Designing a minibinder against a phenylacetic acid degradation protein

The starting design was a 67-residue minibinder that laid two helices against a phenylacetic acid degradation protein from Actinomycetes. All structures and binding effects described here were inferred by computation, not observed in experiments.

Target sequence: MAISDASGSDAARERTYRWQDPATTAAAVPGRSGREFLEAIGDGTLPRPPILDTLGIDVVEVGDGRVVFALTPAEWHYNPIGSVHGGVMATLADTALGCAVHSRLPAGTGYTSLEVKINFTRAVTLASGRLVCEGKVLTLGRRTATSEARILDQQDRLVAHASTTCLVFPV

Starting design: SKAEKYMKDSSEFIDKVLKAYAEYKKIEDEIIKKYGDNAEEPLKKLLEAFFKFVDKELEKFKEKLRQ

Here is the predicted structure of the unmutated complex.
Amino acid sequence: MAISDASGSDAARERTYRWQDPATTAAAVPGRSGREFLEAIGDGTLPRPPILDTLGIDVVEVGDGRVVFALTPAEWHYNPIGSVHGGVMATLADTALGCAVHSRLPAGTGYTSLEVKINFTRAVTLASGRLVCEGKVLTLGRRTATSEARILDQQDRLVAHASTTCLVFPV
Amino acid sequence: SKAEKYMKDSSEFIDKVLKAYAEYKKIEDEIIKKYGDNAEEPLKKLLEAFFKFVDKELEKFKEKLRQ
């Protein structure tokens, strides 16, 4: 299909996206270190977790205890009062928080978030431009890990920051 | 399939952990309010109980993975 629309019209908006079976990527977790797993998602070797396609989240960088994701605000991210929904911001942050921890874990070690806290520090709209979310591990122990994330808009202004505590466990 | 079983088994394990963590946080708050400056030892025992529960559920999860 080709799409054309009338810019600024009253016509309904439409968005189409695709995702792959999440089971394929989930099955690849036990056999890889967290960093290898995330790199494989970033370079296309493994299918993206569907949430990335649902919200338009891009993998920008995978490191050792540090990850970067991006999201460009669109109308379909909006809450009912004219800004990007806090849940979208929280999903972007949670992705970076968890993946930062995961990037430090060897094969056979899993994690799960126990709590996530986000503070919204600036309203986000289409005018914010491309958002960049950096997640960084703060502590990594035998049973738990903590990480933080910061979301910057295209003018490098802080729009949110978040933290998480994760359980870490051998599988 | 194997992948679907893995996702089901892992979600069951995670659910038990999250419920236990919610209870842990509630009791943690109660201990802090009750004991104030003397909360260190009861908080340590609470944390030990939480991880003991997690370890039991983790062993069940690992056993299901061997099936």

At the beginning of helix 1, the binder's A3, Y6 and M7 rested on a helical patch of the target formed by A23, A26 and P30. Further along, its F13, I14, V17 and L18 met the target's strands at F169, T112, L167 and L114 respectively, and its Y21 reached target L114 and E115. On helix 2, binder F51 lay against target R143 and L167, while binder D55 made a salt bridge with that arginine. The binder's L58 and K62 covered the target's last residues, F169 to V171.

Each mutant was made from the baseline, the best design up to that point, and compared with it. Swaps always name binder residues.

Mutant 1 was Y6L+F61H. In helix 1, Y6 had rested on target P30, and in helix 2, F61 had grazed target V171. It seemed from the prediction that this variant bound less strongly than the baseline, and it was dropped. The leucine only brushed target A26 and P30, the histidine found no lasting partner, and binder K62 lost target V171. Looser packing was a plausible cause, though the cost could not be assigned to either swap.

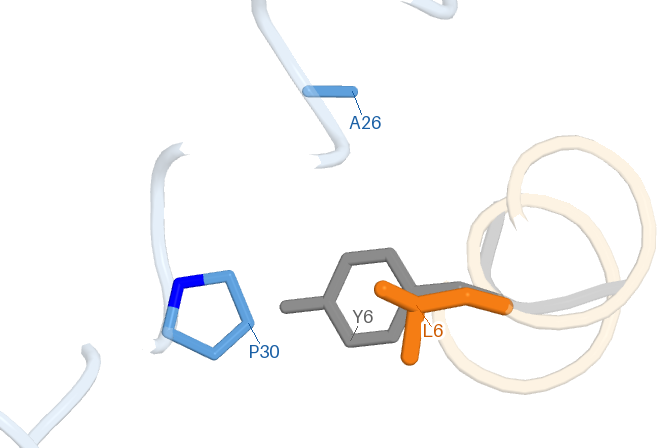
Y6L beside target A26 and P30, with the old side chain in gray, the new one in orange and target residues in blue. Dashes in these pictures mark polar contacts in a single prediction; the text follows the consensus of the predictions, so the two can differ.

Mutant 2 was L58H, which put a polar ring where a helix 2 leucine had leaned on target F169 and P170. Probably, the swap left the modelled binder holding less tightly, so it was discarded. The histidine kept both neighbours and hydrogen-bonded to the P170 backbone. Binder F61 and L65 settled on target V171, but binder L18 left target L114. The new bond may not have repaid the cost of taking a polar group out of water.

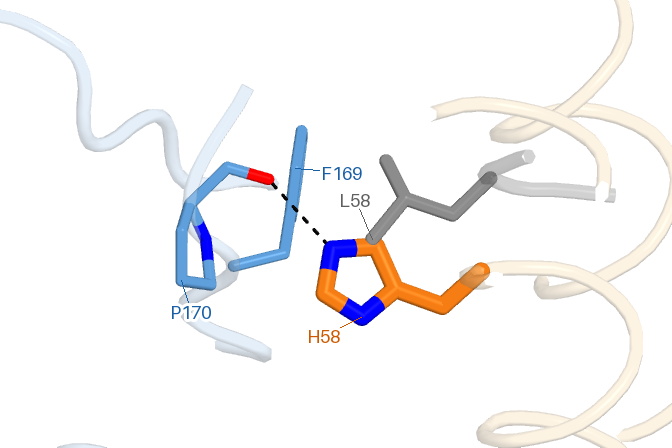
L58H next to target F169 and P170.

Mutant 3 was F13R+V54N. The F13 ring in helix 1 had lain against target F169, while V54 in helix 2 had skimmed target R143 and L167. There was reason to expect that the pair made binding far weaker, and it was rejected. The binder could no longer be placed reliably, leaving no new contacts to read. Charged and polar side chains presumably suited this largely nonpolar patch poorly.

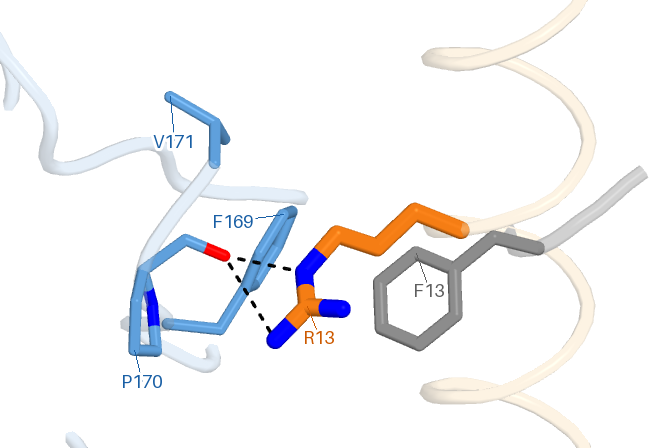
F13R with target F169, P170 and V171.

Mutant 4 was S10M+L58N. In helix 1, S10 had made no regular contact, whereas L58 had sat on target F169 and P170. For this pair, the model expected binding to rise, and both swaps entered the baseline. The methionine reached target F169, and the asparagine touched target P170 and hydrogen-bonded to its backbone. Binder F61 and L65 also met target V171. Perhaps the long, nonpolar methionine took over covering the target's ring, making a polar residue at 58 affordable, but neither swap was tested alone.

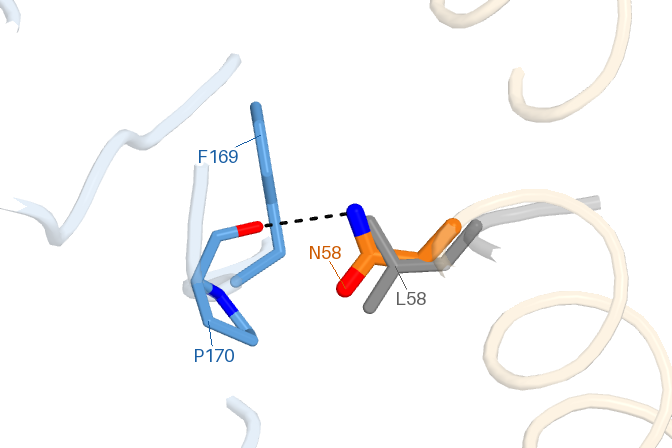
L58N next to target F169 and P170.

Mutant 5 was Y6F+F13V, which removed the hydroxyl from the tyrosine on target P30 and shrank the side chain on target F169. By the model's reckoning, this variant was a far weaker binder than the baseline, and it was dropped. The new phenylalanine still met target P30, but the valine had no stable contact. Binder N58 moved against target F169, while binder K62 and L65 lost target V171. The contacts suggested that losing the ring at 13 was the larger problem, valine being too short to replace it.

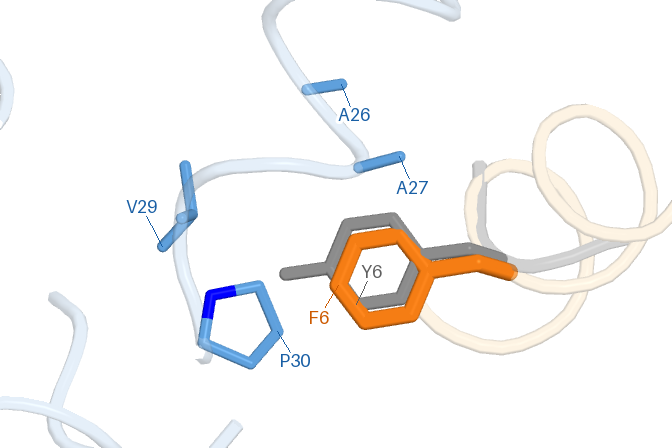
Y6F among target A26, A27, V29 and P30.

Mutant 6 was K25Q+E41L. In the baseline, K25 of helix 1 formed a salt bridge with target E115, and E41 of helix 2 had no consistent partner on the target. The calculation suggested that the pair might render the binder less potent at binding, so neither swap was kept. The glutamine hydrogen-bonded to target E115, and the leucine stayed off the interface. Trading a charge pair for a neutral bond could explain the loss, although an indirect effect of E41L remained possible.

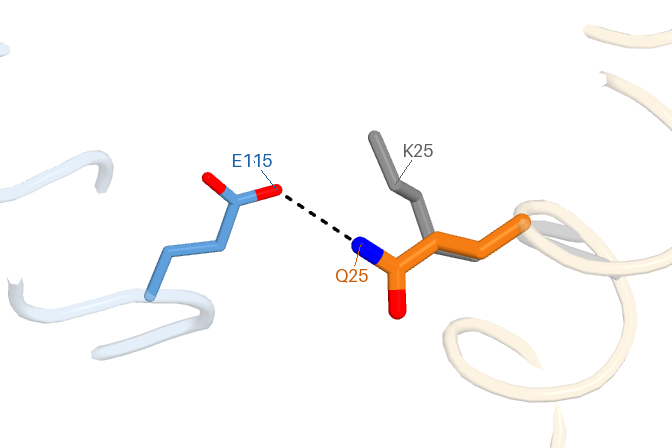
K25Q beside target E115.

Mutant 7 was E4R, a charge reversal near the start of helix 1, where the glutamate had made no lasting contact. It seemed from the prediction that the E4R variant bound more strongly than the baseline, and the swap was carried forward. The arginine formed a salt bridge with D21 in a target loop. This lone swap earned the credit, most likely because it replaced a negative charge near the aspartate with a long, positive side chain.

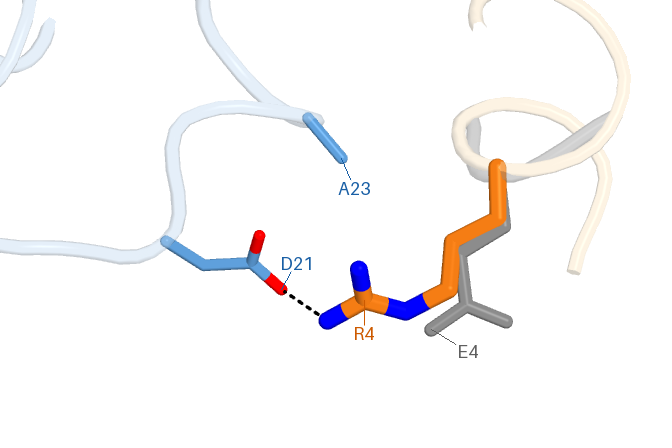
E4R with target D21 and A23.

Mutant 8 was D9Y+K62R. In helix 1, D9 had not engaged the target, while K62 in helix 2 lay against target P170 and V171. Probably, the pair left the modelled binder holding more tightly, and both swaps joined the baseline. The tyrosine made no regular contact, and the arginine rested on target P170 alone. Binder R4 gained packing against target A23, while binder N58 lost its packing against target P170 but kept the backbone bond. These contacts did not readily explain the gain.

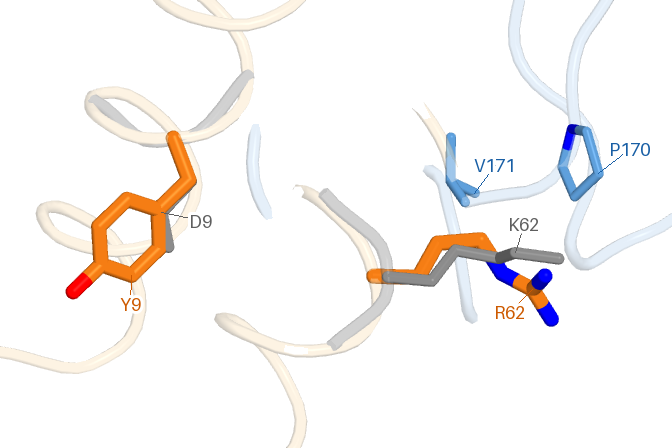
K62R and D9Y, shown with target P170 and V171.

Mutant 9 was M10K+F51D, which introduced a charge into each helix. M10 had covered target F169, and F51 had pressed on target R143 and T144. There was reason to expect that these swaps made binding much weaker, and they were rejected. The lysine scarcely reached target F169, and the binder's R4 and Y6 lost packing on the target's helical patch. Yet the aspartate made a salt bridge and a backbone hydrogen bond with target R143, and binder D55 paired with target R142. Apparently, new charge pairs could not replace the nonpolar packing.

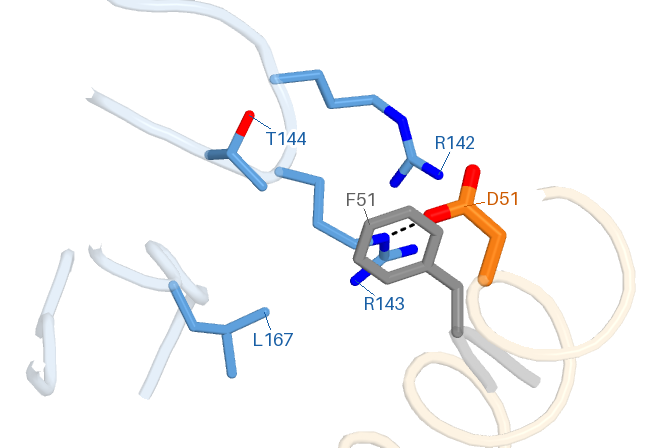
F51D among target R142, R143, T144 and L167.

Mutant 10 was V54M+N58V, both in helix 2. V54 had sat on target L167, and N58 had hydrogen-bonded to the backbone of target P170. For this pair, the model expected binding to fall, so the baseline stood. The methionine only grazed target L167, and the valine touched target P170 without the bond, although binder F61 and L65 gained packing on target F169 and V171 respectively. A poorer fit at 54, the missing bond at 58, or both could have been responsible.

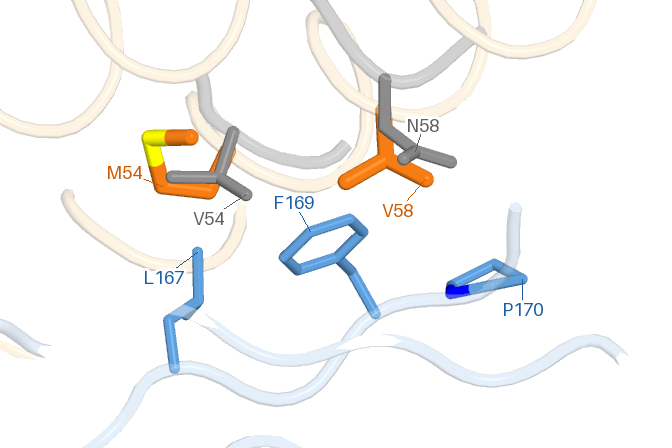
N58V and V54M with target L167, F169 and P170.

Mutant 11 was Y21K. This helix 1 tyrosine had lain across target L114 and E115 and hydrogen-bonded to the glutamate. By the model's reckoning, the Y21K variant was a weaker binder than the baseline, and tyrosine was retained. The lysine touched target L114 and bonded to its backbone but did not pair with target E115, which also lost its salt bridge to binder K25. Tyrosine probably fitted better because it offered a broad ring and a hydroxyl together.

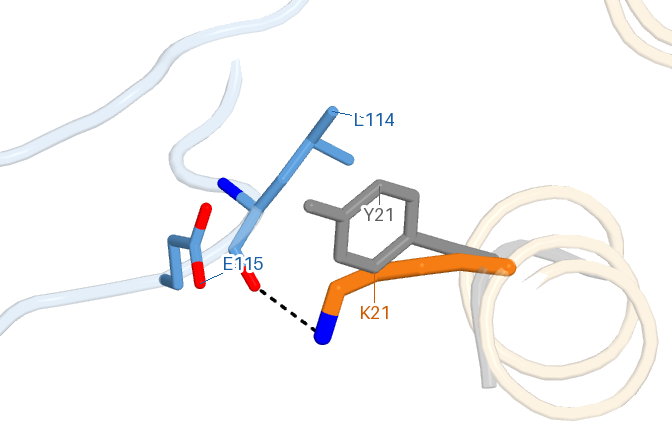
Y21K beside target L114 and E115.

Mutant 12 was Y6W, enlarging a ring that by then rested on target A26, A27 and P30. The calculation suggested that Y6W might leave the binder about equally potent at binding, and the baseline was unchanged. Tryptophan kept those neighbours, extended to target V29 and V171, and hydrogen-bonded to the backbone of target A26. The contacts did not reveal why this wider footprint brought no predicted benefit.

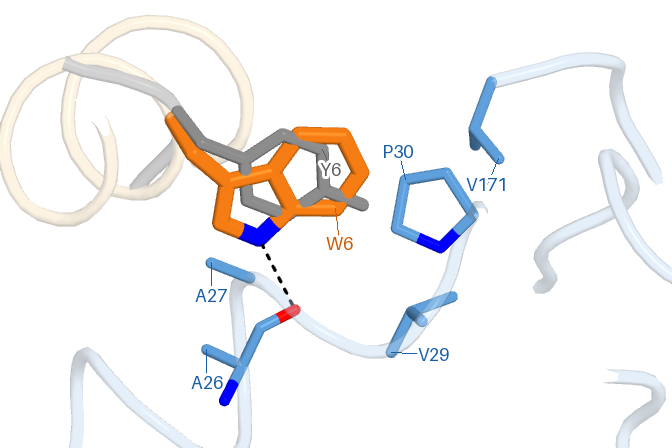
Y6W among target A26, A27, V29, P30 and V171.

Mutant 13 was M7E+Y21I, both in helix 1. M7 had nestled against target A23 and A26, and Y21 against target L114 and E115. It seemed from the prediction that this variant bound far less strongly than the baseline, and it was discarded. No dependable arrangement of the complex emerged. A charge facing the alanines, together with the loss of the tyrosine's ring and hydroxyl, may have loosened both ends of the helix's contact surface.

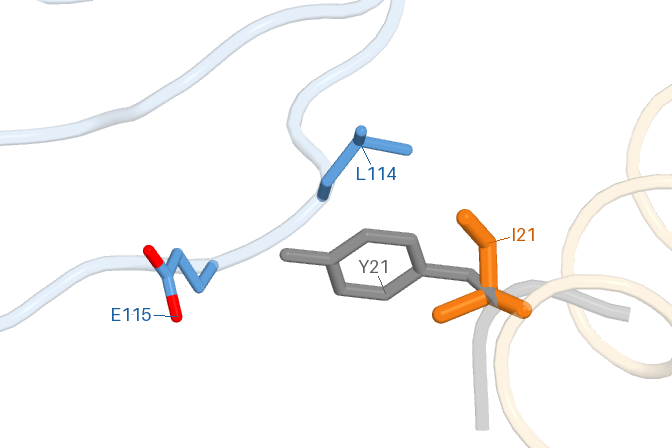
Y21I beside target L114 and E115.

Mutant 14 was M7V+K25R, changing the methionine on target A23 and A26 and the lysine paired with target E115. Probably, these swaps left the modelled binder holding about as tightly, and they were not adopted. The valine kept target A23, and the arginine preserved the salt bridge. Binder M10 gained target V171, while binder R4 slipped off target A23. Each swap conserved its position's character, nonpolar or positive, which likely explained the tolerance.

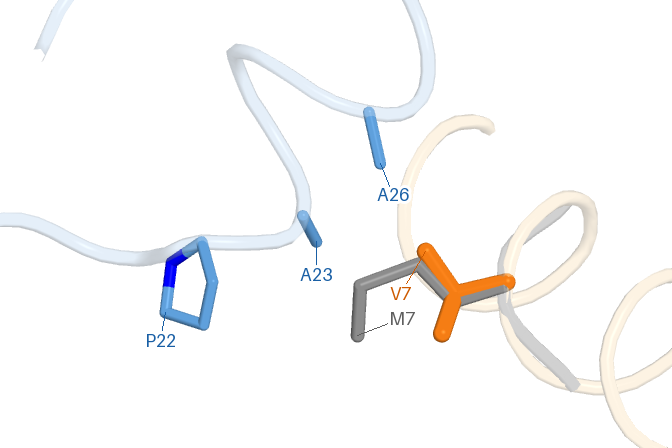
M7V with target P22, A23 and A26.

Mutant 15 was F13D+K25R, replacing the ring on target F169 and, again, the lysine bridging to target E115. There was reason to expect that the pair made binding far weaker, so it was dropped. The binder's position on the target became too uncertain to assign contacts. Since K25R had been tolerated alongside M7V, suspicion fell on the aspartate, a short, charged side chain facing an aromatic surface.

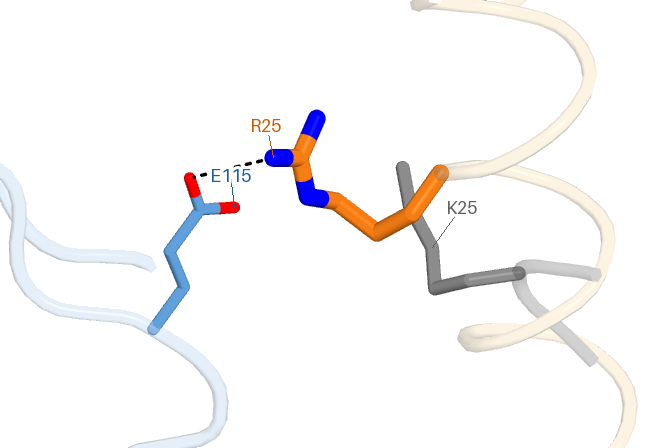
K25R beside target E115.

Mutant 16 was F13L, which exchanged the aromatic side chain on target F169 for an aliphatic one. For F13L, the model expected binding to fall, and phenylalanine stayed. The leucine still lay against target F169, and binder M10 added contact with target V171. Being nonpolar was apparently not enough here, and a broad, flat ring probably matched the target's own ring better.

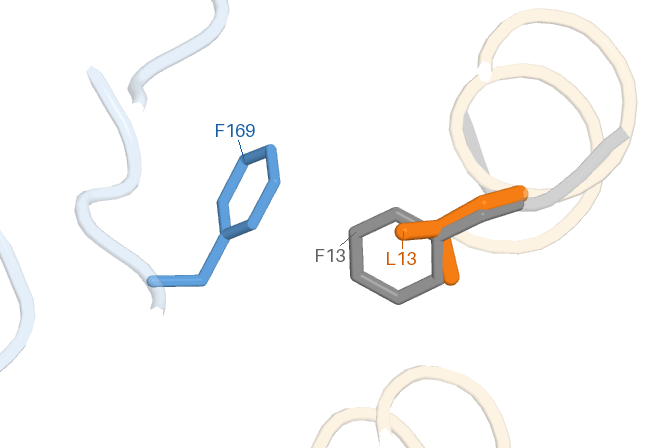
F13L next to target F169.

The best design overall was mutant 8, which carried E4R+D9Y+S10M+L58N+K62R. It was predicted to bind far better than the starting design, and its interface was modelled with confidence.

Final design: SKARKYMKYMSEFIDKVLKAYAEYKKIEDEIIKKYGDNAEEPLKKLLEAFFKFVDKENEKFREKLRQ

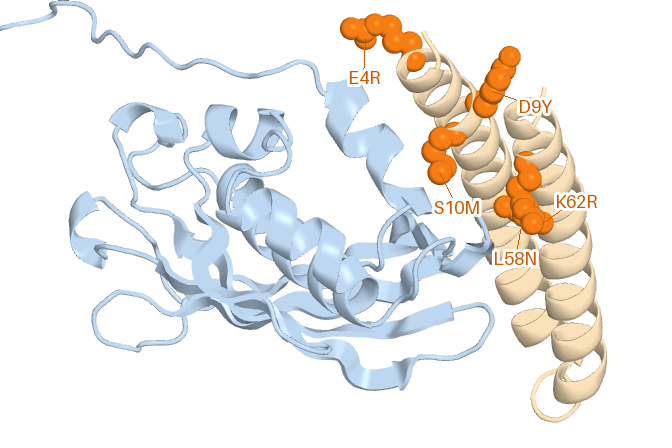
The whole final complex, with the target in pale blue, the binder in pale orange and side chains that differ from the start as orange spheres.

The predictions favored a nonpolar centre, with binder F13 and M10 on target F169, binder V17 and V54 on target L167, binder I14 on target T112, and binder F51 against target R143 and T144. The target's helical patch suited an aromatic residue at binder position 6 and a nonpolar one at 7, with some freedom in size.

Around this packing, they favored well-matched polar partners: binder R4 for target D21, binder Y21 and a positive residue at 25 for target E115, and binder N58, in company with M10, for the backbone of target P170. Binder D55 paired with target R143 but was never varied, and binder Y9 and R62 were supported only as a pair. The predictions argued against shrinking binder F13, replacing binder Y21, or putting charges into the nonpolar positions, even when new salt bridges formed.